The surface this binder covers is built from helices, loops and short stretches of strand, with nonpolar side chains lying among acidic and basic ones. It belongs to the HPr-rel-A system PqqD family peptide chaperone of Sphingomonas, and the binder is an antibody Fv.

Target sequence: MAPLPHFRAEPYAVHPVIATADDMTLLFHRASGETHLLAAPMPDMLELLGEAPDTAAGLTARLCDRLGIAVDEEAGTVVSHRLAELEAAGLVWRD

Starting Fv: VH: QVQLVESGGGLVQPGGSLRLSCAASGLTISKQDMNWVRQAPGKGLEWVSVIFKGGNTNYADSVKGRFTISRHNSKNTLYLEMNSLRPEDTAVYYCARANKLLKRAMDVWGQGTTVTVSS VL: DIQLTQSPSSLSASVGDRVTITCQASQDIKKFLNWYQQKPGKAPKLLIYDASRLRTGVPSRFSASGSGTDFTFTISSLQPEDIATYYCQHGHGSSSSPVTFGGGTKVEIK

All structures here are computed, and each change in binding reflects how a prediction model rates the variant's interface, with nothing measured. Numbering is sequential along each chain. Binder residues are marked heavy-chain or light-chain, and unmarked residues belong to the target.

In the starting model, heavy-chain L101 of CDR-H3 rests among the nonpolar P41, L63, L67, I69 and A75. CDR-L2 faces the helix bearing E74, H81 and R82, while CDR-L1 and CDR-L3 meet M24 and D22 respectively. Each round modifies the current lead, initially this design, and is judged against it.

Round 1 makes light-chain F32I in CDR-L1, where the phenylalanine lies against M24. The substitution is computed to be neutral and is not kept. Isoleucine finds no stable partner, and the salt bridge from light-chain D50 to R82 disappears, while CDR-H1 gains contacts with L67 and G68. These shifts may roughly cancel.

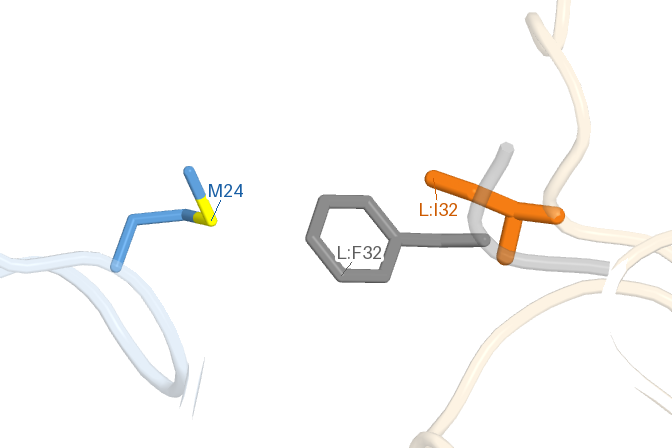
Light-chain F32I beside M24, with the old side chain gray, the new one orange and target residues blue. The close-ups each come from a single predicted structure, whose polar contacts are dashed; the text follows the consensus of the predictions, so the two can differ.

Round 2 tries heavy-chain K103A in CDR-H3. The lysine touches A39 and holds its positive charge near R82. This change is computed to be favorable, and the variant becomes the current lead. Alanine only grazes A40 and R82, while light-chain R53 gains a salt bridge to E85 and light-chain H92 a hydrogen bond to D23. Relief of repulsion from R82 probably contributes, as may the smaller size.

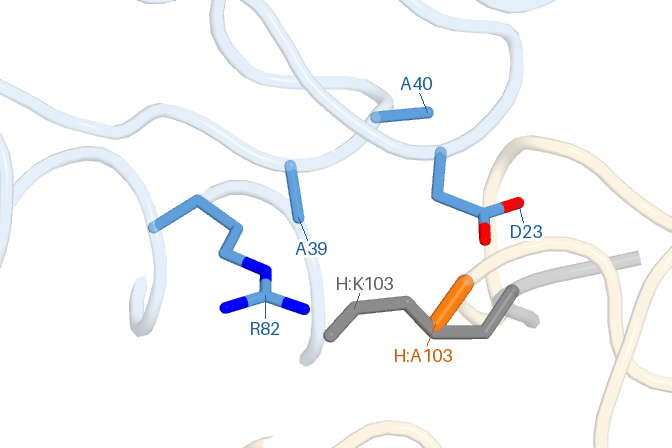
Heavy-chain K103A with D23, A39, A40 and R82.

In round 3, heavy-chain L101I alters the leucine that now sits against I69, A75 and V78. Predicted binding is essentially unchanged, so leucine stays. Isoleucine keeps those neighbors and also reaches L63, C64 and L67. The patch seems to accept either aliphatic shape, and touching more residues need not mean fitting better.

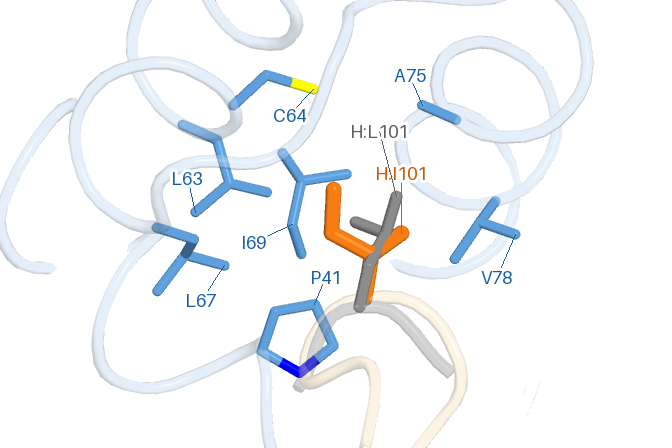
Heavy-chain L101I among P41, L63, C64, L67, I69, A75 and V78.

Round 4 brings light-chain Y49N to a framework tyrosine that only brushes V78. The result is computed to be unfavorable, and the tyrosine is retained. Asparagine makes no lasting contact with the target. So small a loss hardly explains the outcome, though the ring may help support the neighboring binder loops.

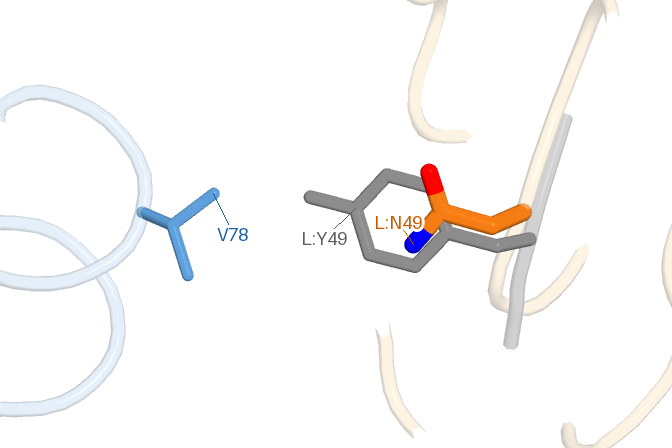
Light-chain Y49N shown with V78.

Round 5 combines heavy-chain L102R/light-chain Y49L. The CDR-H3 leucine leans on E74, and the tyrosine again skims V78. Together they are computed to be unfavorable, and neither is kept. Arginine forms salt bridges with D72 and E74 and the new leucine grazes E74, but the light-chain bonds to E85 and D23 are lost. Removing the tyrosine is a plausible cause given round 4, although the arginine may share the blame.

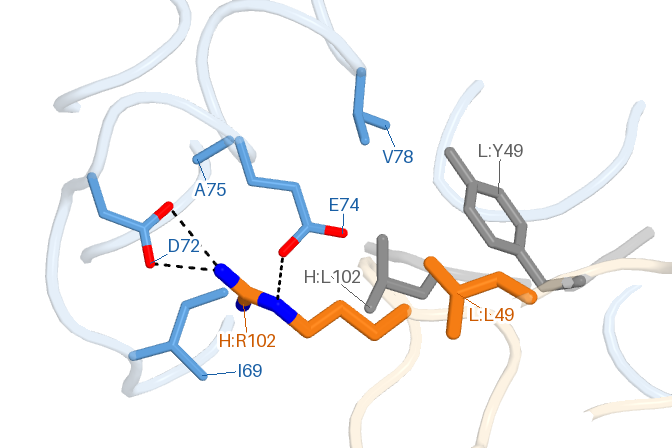
Heavy-chain L102R/light-chain Y49L with I69, D72, E74, A75 and V78.

Round 6 tests heavy-chain T28Y/R104V. The CDR-H1 threonine lightly touches G68, and the CDR-H3 arginine donates a hydrogen bond to the backbone of D22. The pair is computed to be neutral and is set aside. Tyrosine has no consistent partner, valine settles against D23, and light-chain H92 loses its hold on D23. The arginine's hydrogen bond appears dispensable in this setting.

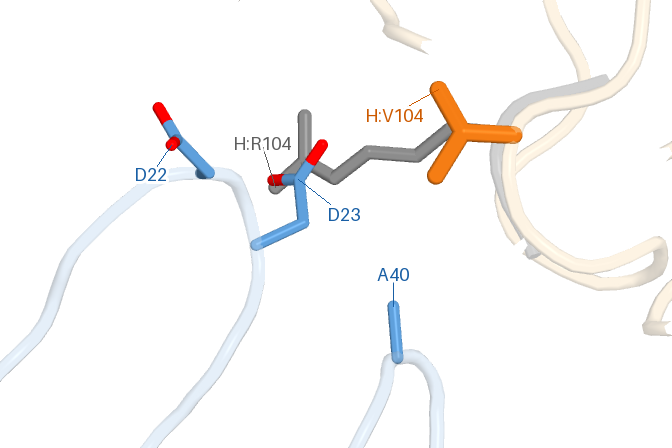
Heavy-chain R104V with D22, D23 and A40.

Round 7 makes heavy-chain A103W, at the alanine just within reach of A40 and R82. It is computed to be unfavorable, so alanine remains. Tryptophan does make contact, with M24 and A39. Since both lysine and this uncharged ring fare worse than alanine, limited room may matter here as well as charge.

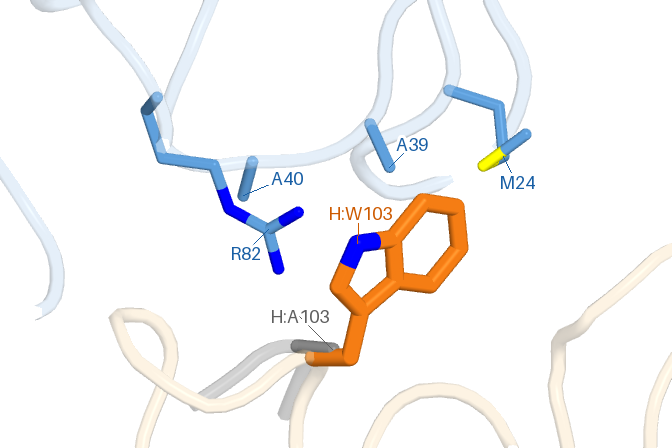
Heavy-chain A103W with M24, A39, A40 and R82.

In round 8, heavy-chain L101Y replaces the leucine nestled against I69, A75 and V78. The substitution is computed to be strongly unfavorable and is discarded. The model cannot place this variant reliably, so its contacts are unknown. A long, rigid ring with a hydroxyl group probably suits this nonpolar patch poorly.

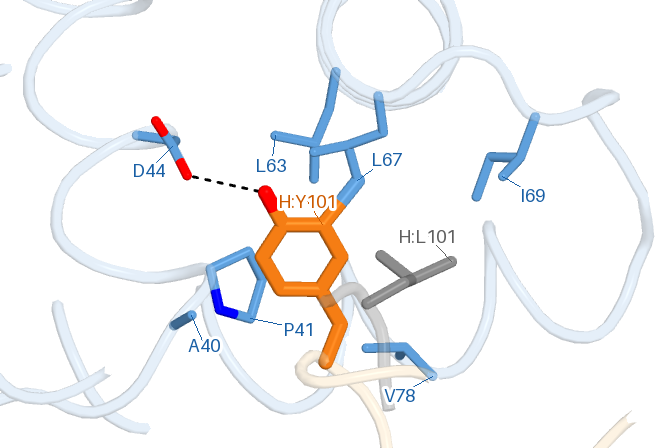
Heavy-chain L101Y with A40, P41, D44, L63, L67, I69 and V78.

Round 9 turns to heavy-chain K100I, where the CDR-H3 lysine lies along A40 and L67. The computed effect is neutral, and the current lead stands. Isoleucine touches the same residues, although heavy-chain L101 slips away from V78 and light-chain H92 from D23. The lysine may serve here largely through its hydrocarbon stem, which isoleucine can imitate.

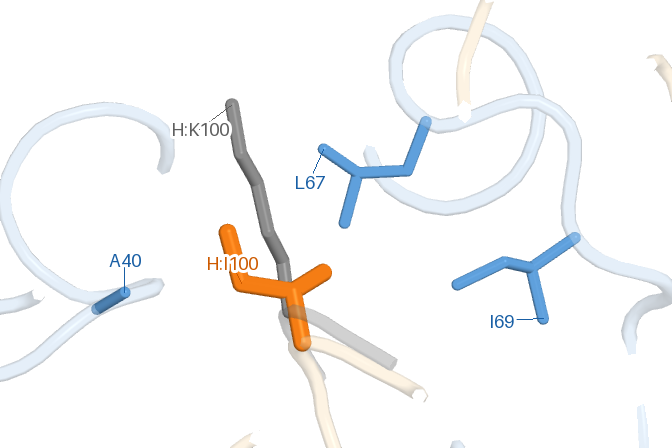
Heavy-chain K100I with A40, L67 and I69.

Round 10 pairs heavy-chain L101P/light-chain R55L. The leucine contacts I69, A75 and V78, and the CDR-L2 arginine forms a salt bridge with E74. This combination is computed to be highly unfavorable and is dropped. No trustworthy bound arrangement emerges. Proline could distort CDR-H3, and leucine cannot pair with an acid, but the two effects cannot be separated.

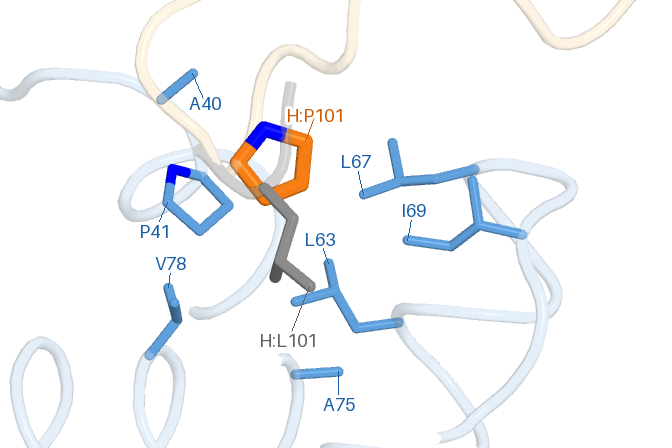
Heavy-chain L101P with A40, P41, L63, L67, I69, A75 and V78.

Round 11 introduces heavy-chain R104K/light-chain R53L. The heavy-chain arginine bonds to the backbone of D22, while the light-chain one, in CDR-L2, pairs with E85 but sits near the like-charged R82. The pair is computed to be favorable, and both substitutions join heavy-chain K103A in the current lead. Lysine makes a salt bridge with D23, and leucine rests on H81. A new charge pair and less repulsion near R82 could each help, and this round does not distinguish them.

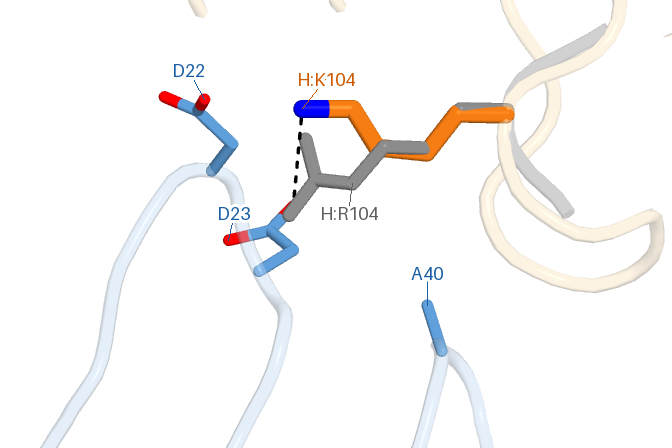
Heavy-chain R104K with D22, D23 and A40.

Round 12 applies light-chain L53S/R55Y to the leucine on H81 and the arginine paired with E74. The variant is computed to be very unfavorable and goes no further. Serine loses steady contact, and tyrosine lies against E74 without complementing its charge. Added contacts from heavy-chain L101 to P41, L63 and L67 do not compensate. Either CDR-L2 loss, or both, may be responsible.

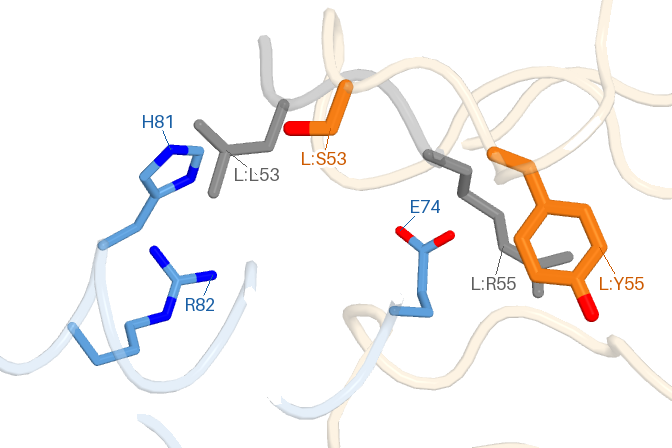
Light-chain L53S/R55Y with E74, H81 and R82.

Round 13 repeats light-chain F32I, with the phenylalanine now touching M24, L37 and A39. Here the substitution is computed to be favorable, and it enters the current lead. Isoleucine holds only M24, so the contacts offer no clear explanation. In round 1 it had no stable partner, which suggests that the intervening substitutions change how this loop meets the target. An outcome depends on the background in which it is tested.

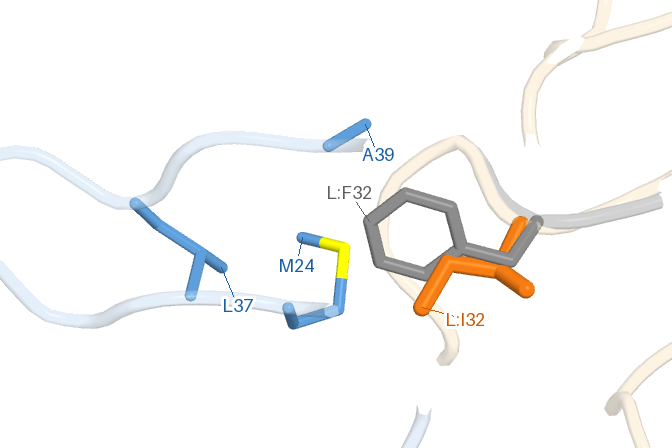
Light-chain F32I with M24, L37 and A39.

In round 14, heavy-chain L102F replaces the leucine resting on E74. It is computed to make little difference and is not adopted. Phenylalanine keeps E74 and extends to V78, while the light chain adds contacts with D22 and D23. The position seems to have room for a ring without needing one.

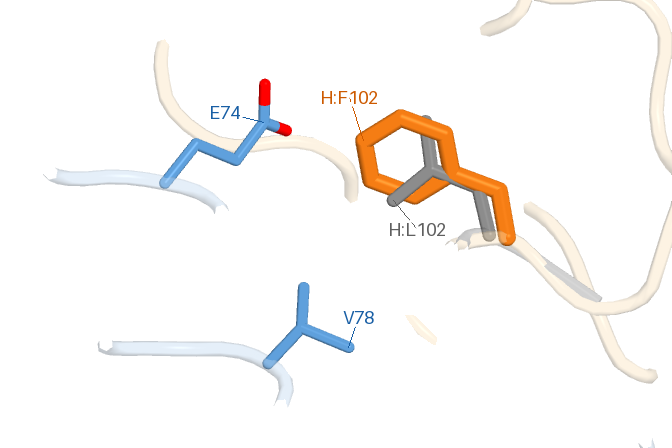
Heavy-chain L102F with E74 and V78.

Round 15 makes heavy-chain Q32W in CDR-H1, where glutamine hydrogen-bonds to the backbone of G68. This is computed to be unfavorable, and glutamine stays. Tryptophan lies against I69 and gives up the hydrogen bond. The exposed backbone of this target loop is probably better served by an amide than by nonpolar bulk.

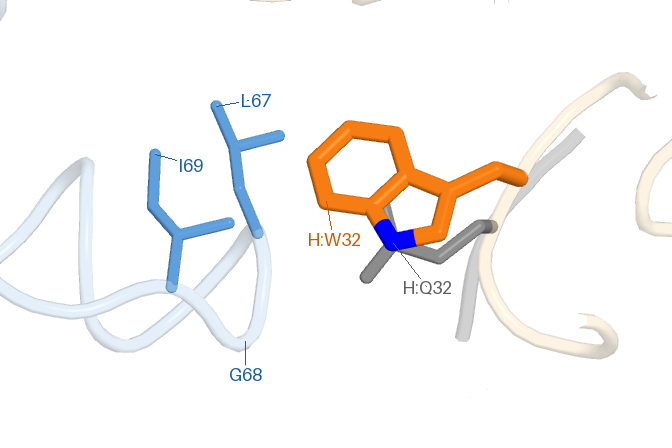
Heavy-chain Q32W with L67, G68 and I69.

Round 16 tests heavy-chain T57I/K104R. The CDR-H2 threonine has no regular target contact, and the lysine touches A40 and pairs with D23. The outcome is computed to be neutral, leaving the current lead in place. Isoleucine also finds no partner, and arginine only skims D23 and A40. Because restoring arginine appears to cost little, light-chain R53L may be the larger contributor in round 11, though the accompanying substitution leaves this uncertain.

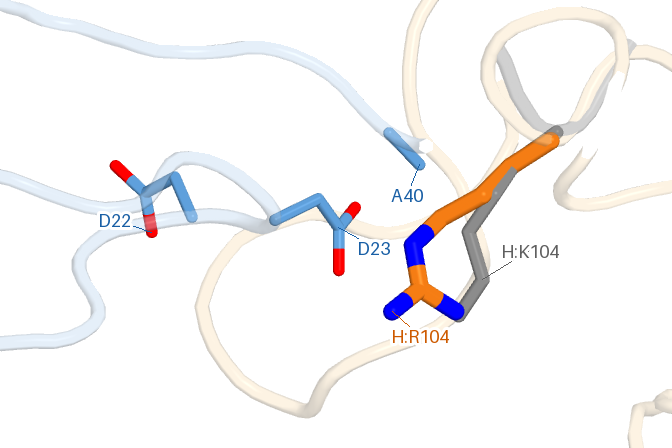
Heavy-chain K104R with D22, D23 and A40.

Round 17 tries light-chain S96L in CDR-L3, where serine makes glancing contact with A21 and D22. Computed binding is about the same, and serine is retained. Leucine merely brushes D22, probably because this acidic edge offers it little nonpolar surface.

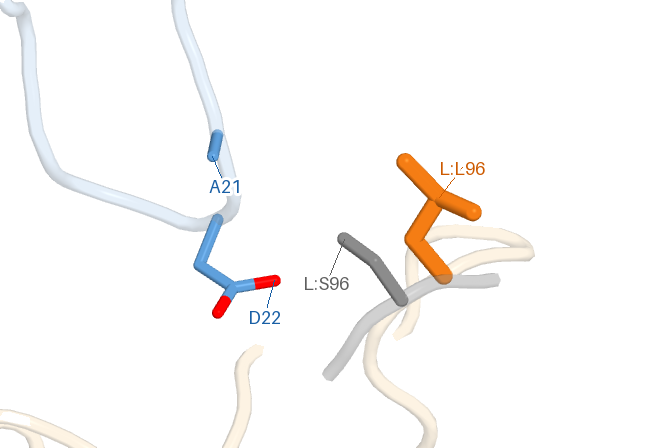
Light-chain S96L with A21 and D22.

Round 18 combines heavy-chain L101F/light-chain G93E. The leucine sits against I69, A75 and V78, while the CDR-L3 glycine has no steady partner. The pair is computed to be strongly unfavorable and is rejected. Phenylalanine additionally reaches L63, C64 and L67, but heavy-chain K100 loses A40 and its salt bridge to D44. The ring may displace CDR-H3, consistent with tyrosine in round 8. Glutamate makes no stable contact, yet could also hurt by restricting a loop that faces acidic residues.

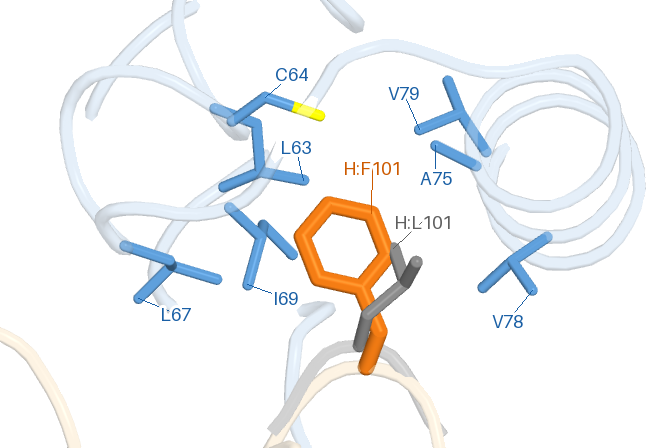
Heavy-chain L101F with L63, C64, L67, I69, A75, V78 and V79.

The best design is the lead from round 13, carrying heavy-chain K103A/R104K and light-chain F32I/R53L. Its predicted binding is far more favorable than that of the starting Fv, and its interface is modelled with confidence.

Final Fv: VH: QVQLVESGGGLVQPGGSLRLSCAASGLTISKQDMNWVRQAPGKGLEWVSVIFKGGNTNYADSVKGRFTISRHNSKNTLYLEMNSLRPEDTAVYYCARANKLLAKAMDVWGQGTTVTVSS VL: DIQLTQSPSSLSASVGDRVTITCQASQDIKKILNWYQQKPGKAPKLLIYDASLLRTGVPSRFSASGSGTDFTFTISSLQPEDIATYYCQHGHGSSSSPVTFGGGTKVEIK

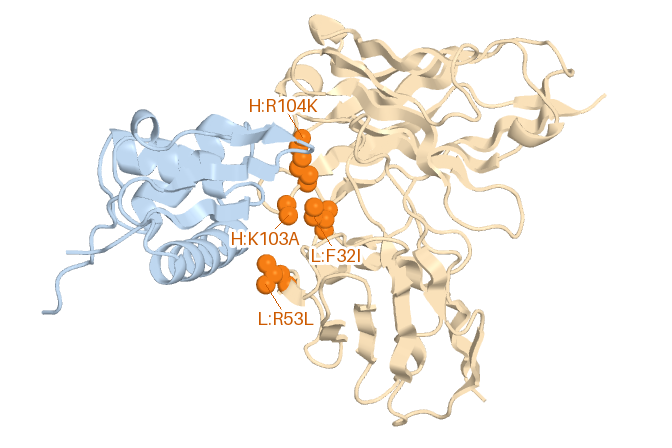
The whole final complex, with the target pale blue, the binder pale orange and side chains that differ from the start as orange spheres.

Against this target, the predictions favor a medium-sized aliphatic side chain, leucine or isoleucine, at heavy-chain 101 to meet I69, A75 and V78. They favor a small residue at heavy-chain 103, leucine at light-chain 53 against H81 and, in that background, isoleucine at light-chain 32 against M24. Around these, the preferred model pairs light-chain R55 with E74, light-chain D50 with R82, and heavy-chain Q32 with the backbone of G68, while CDR-L3 serines bond to D22. Heavy-chain K100 and K104 pair with D44 and D23, although both positions tolerate other side chains.

The predictions argue against positive charge near R82, tryptophan at heavy-chain 32 or 103, and loss of light-chain Y49. They also disfavor tyrosine at heavy-chain 101 and, on the evidence of paired substitutions only, phenylalanine or proline there and removal of light-chain R55.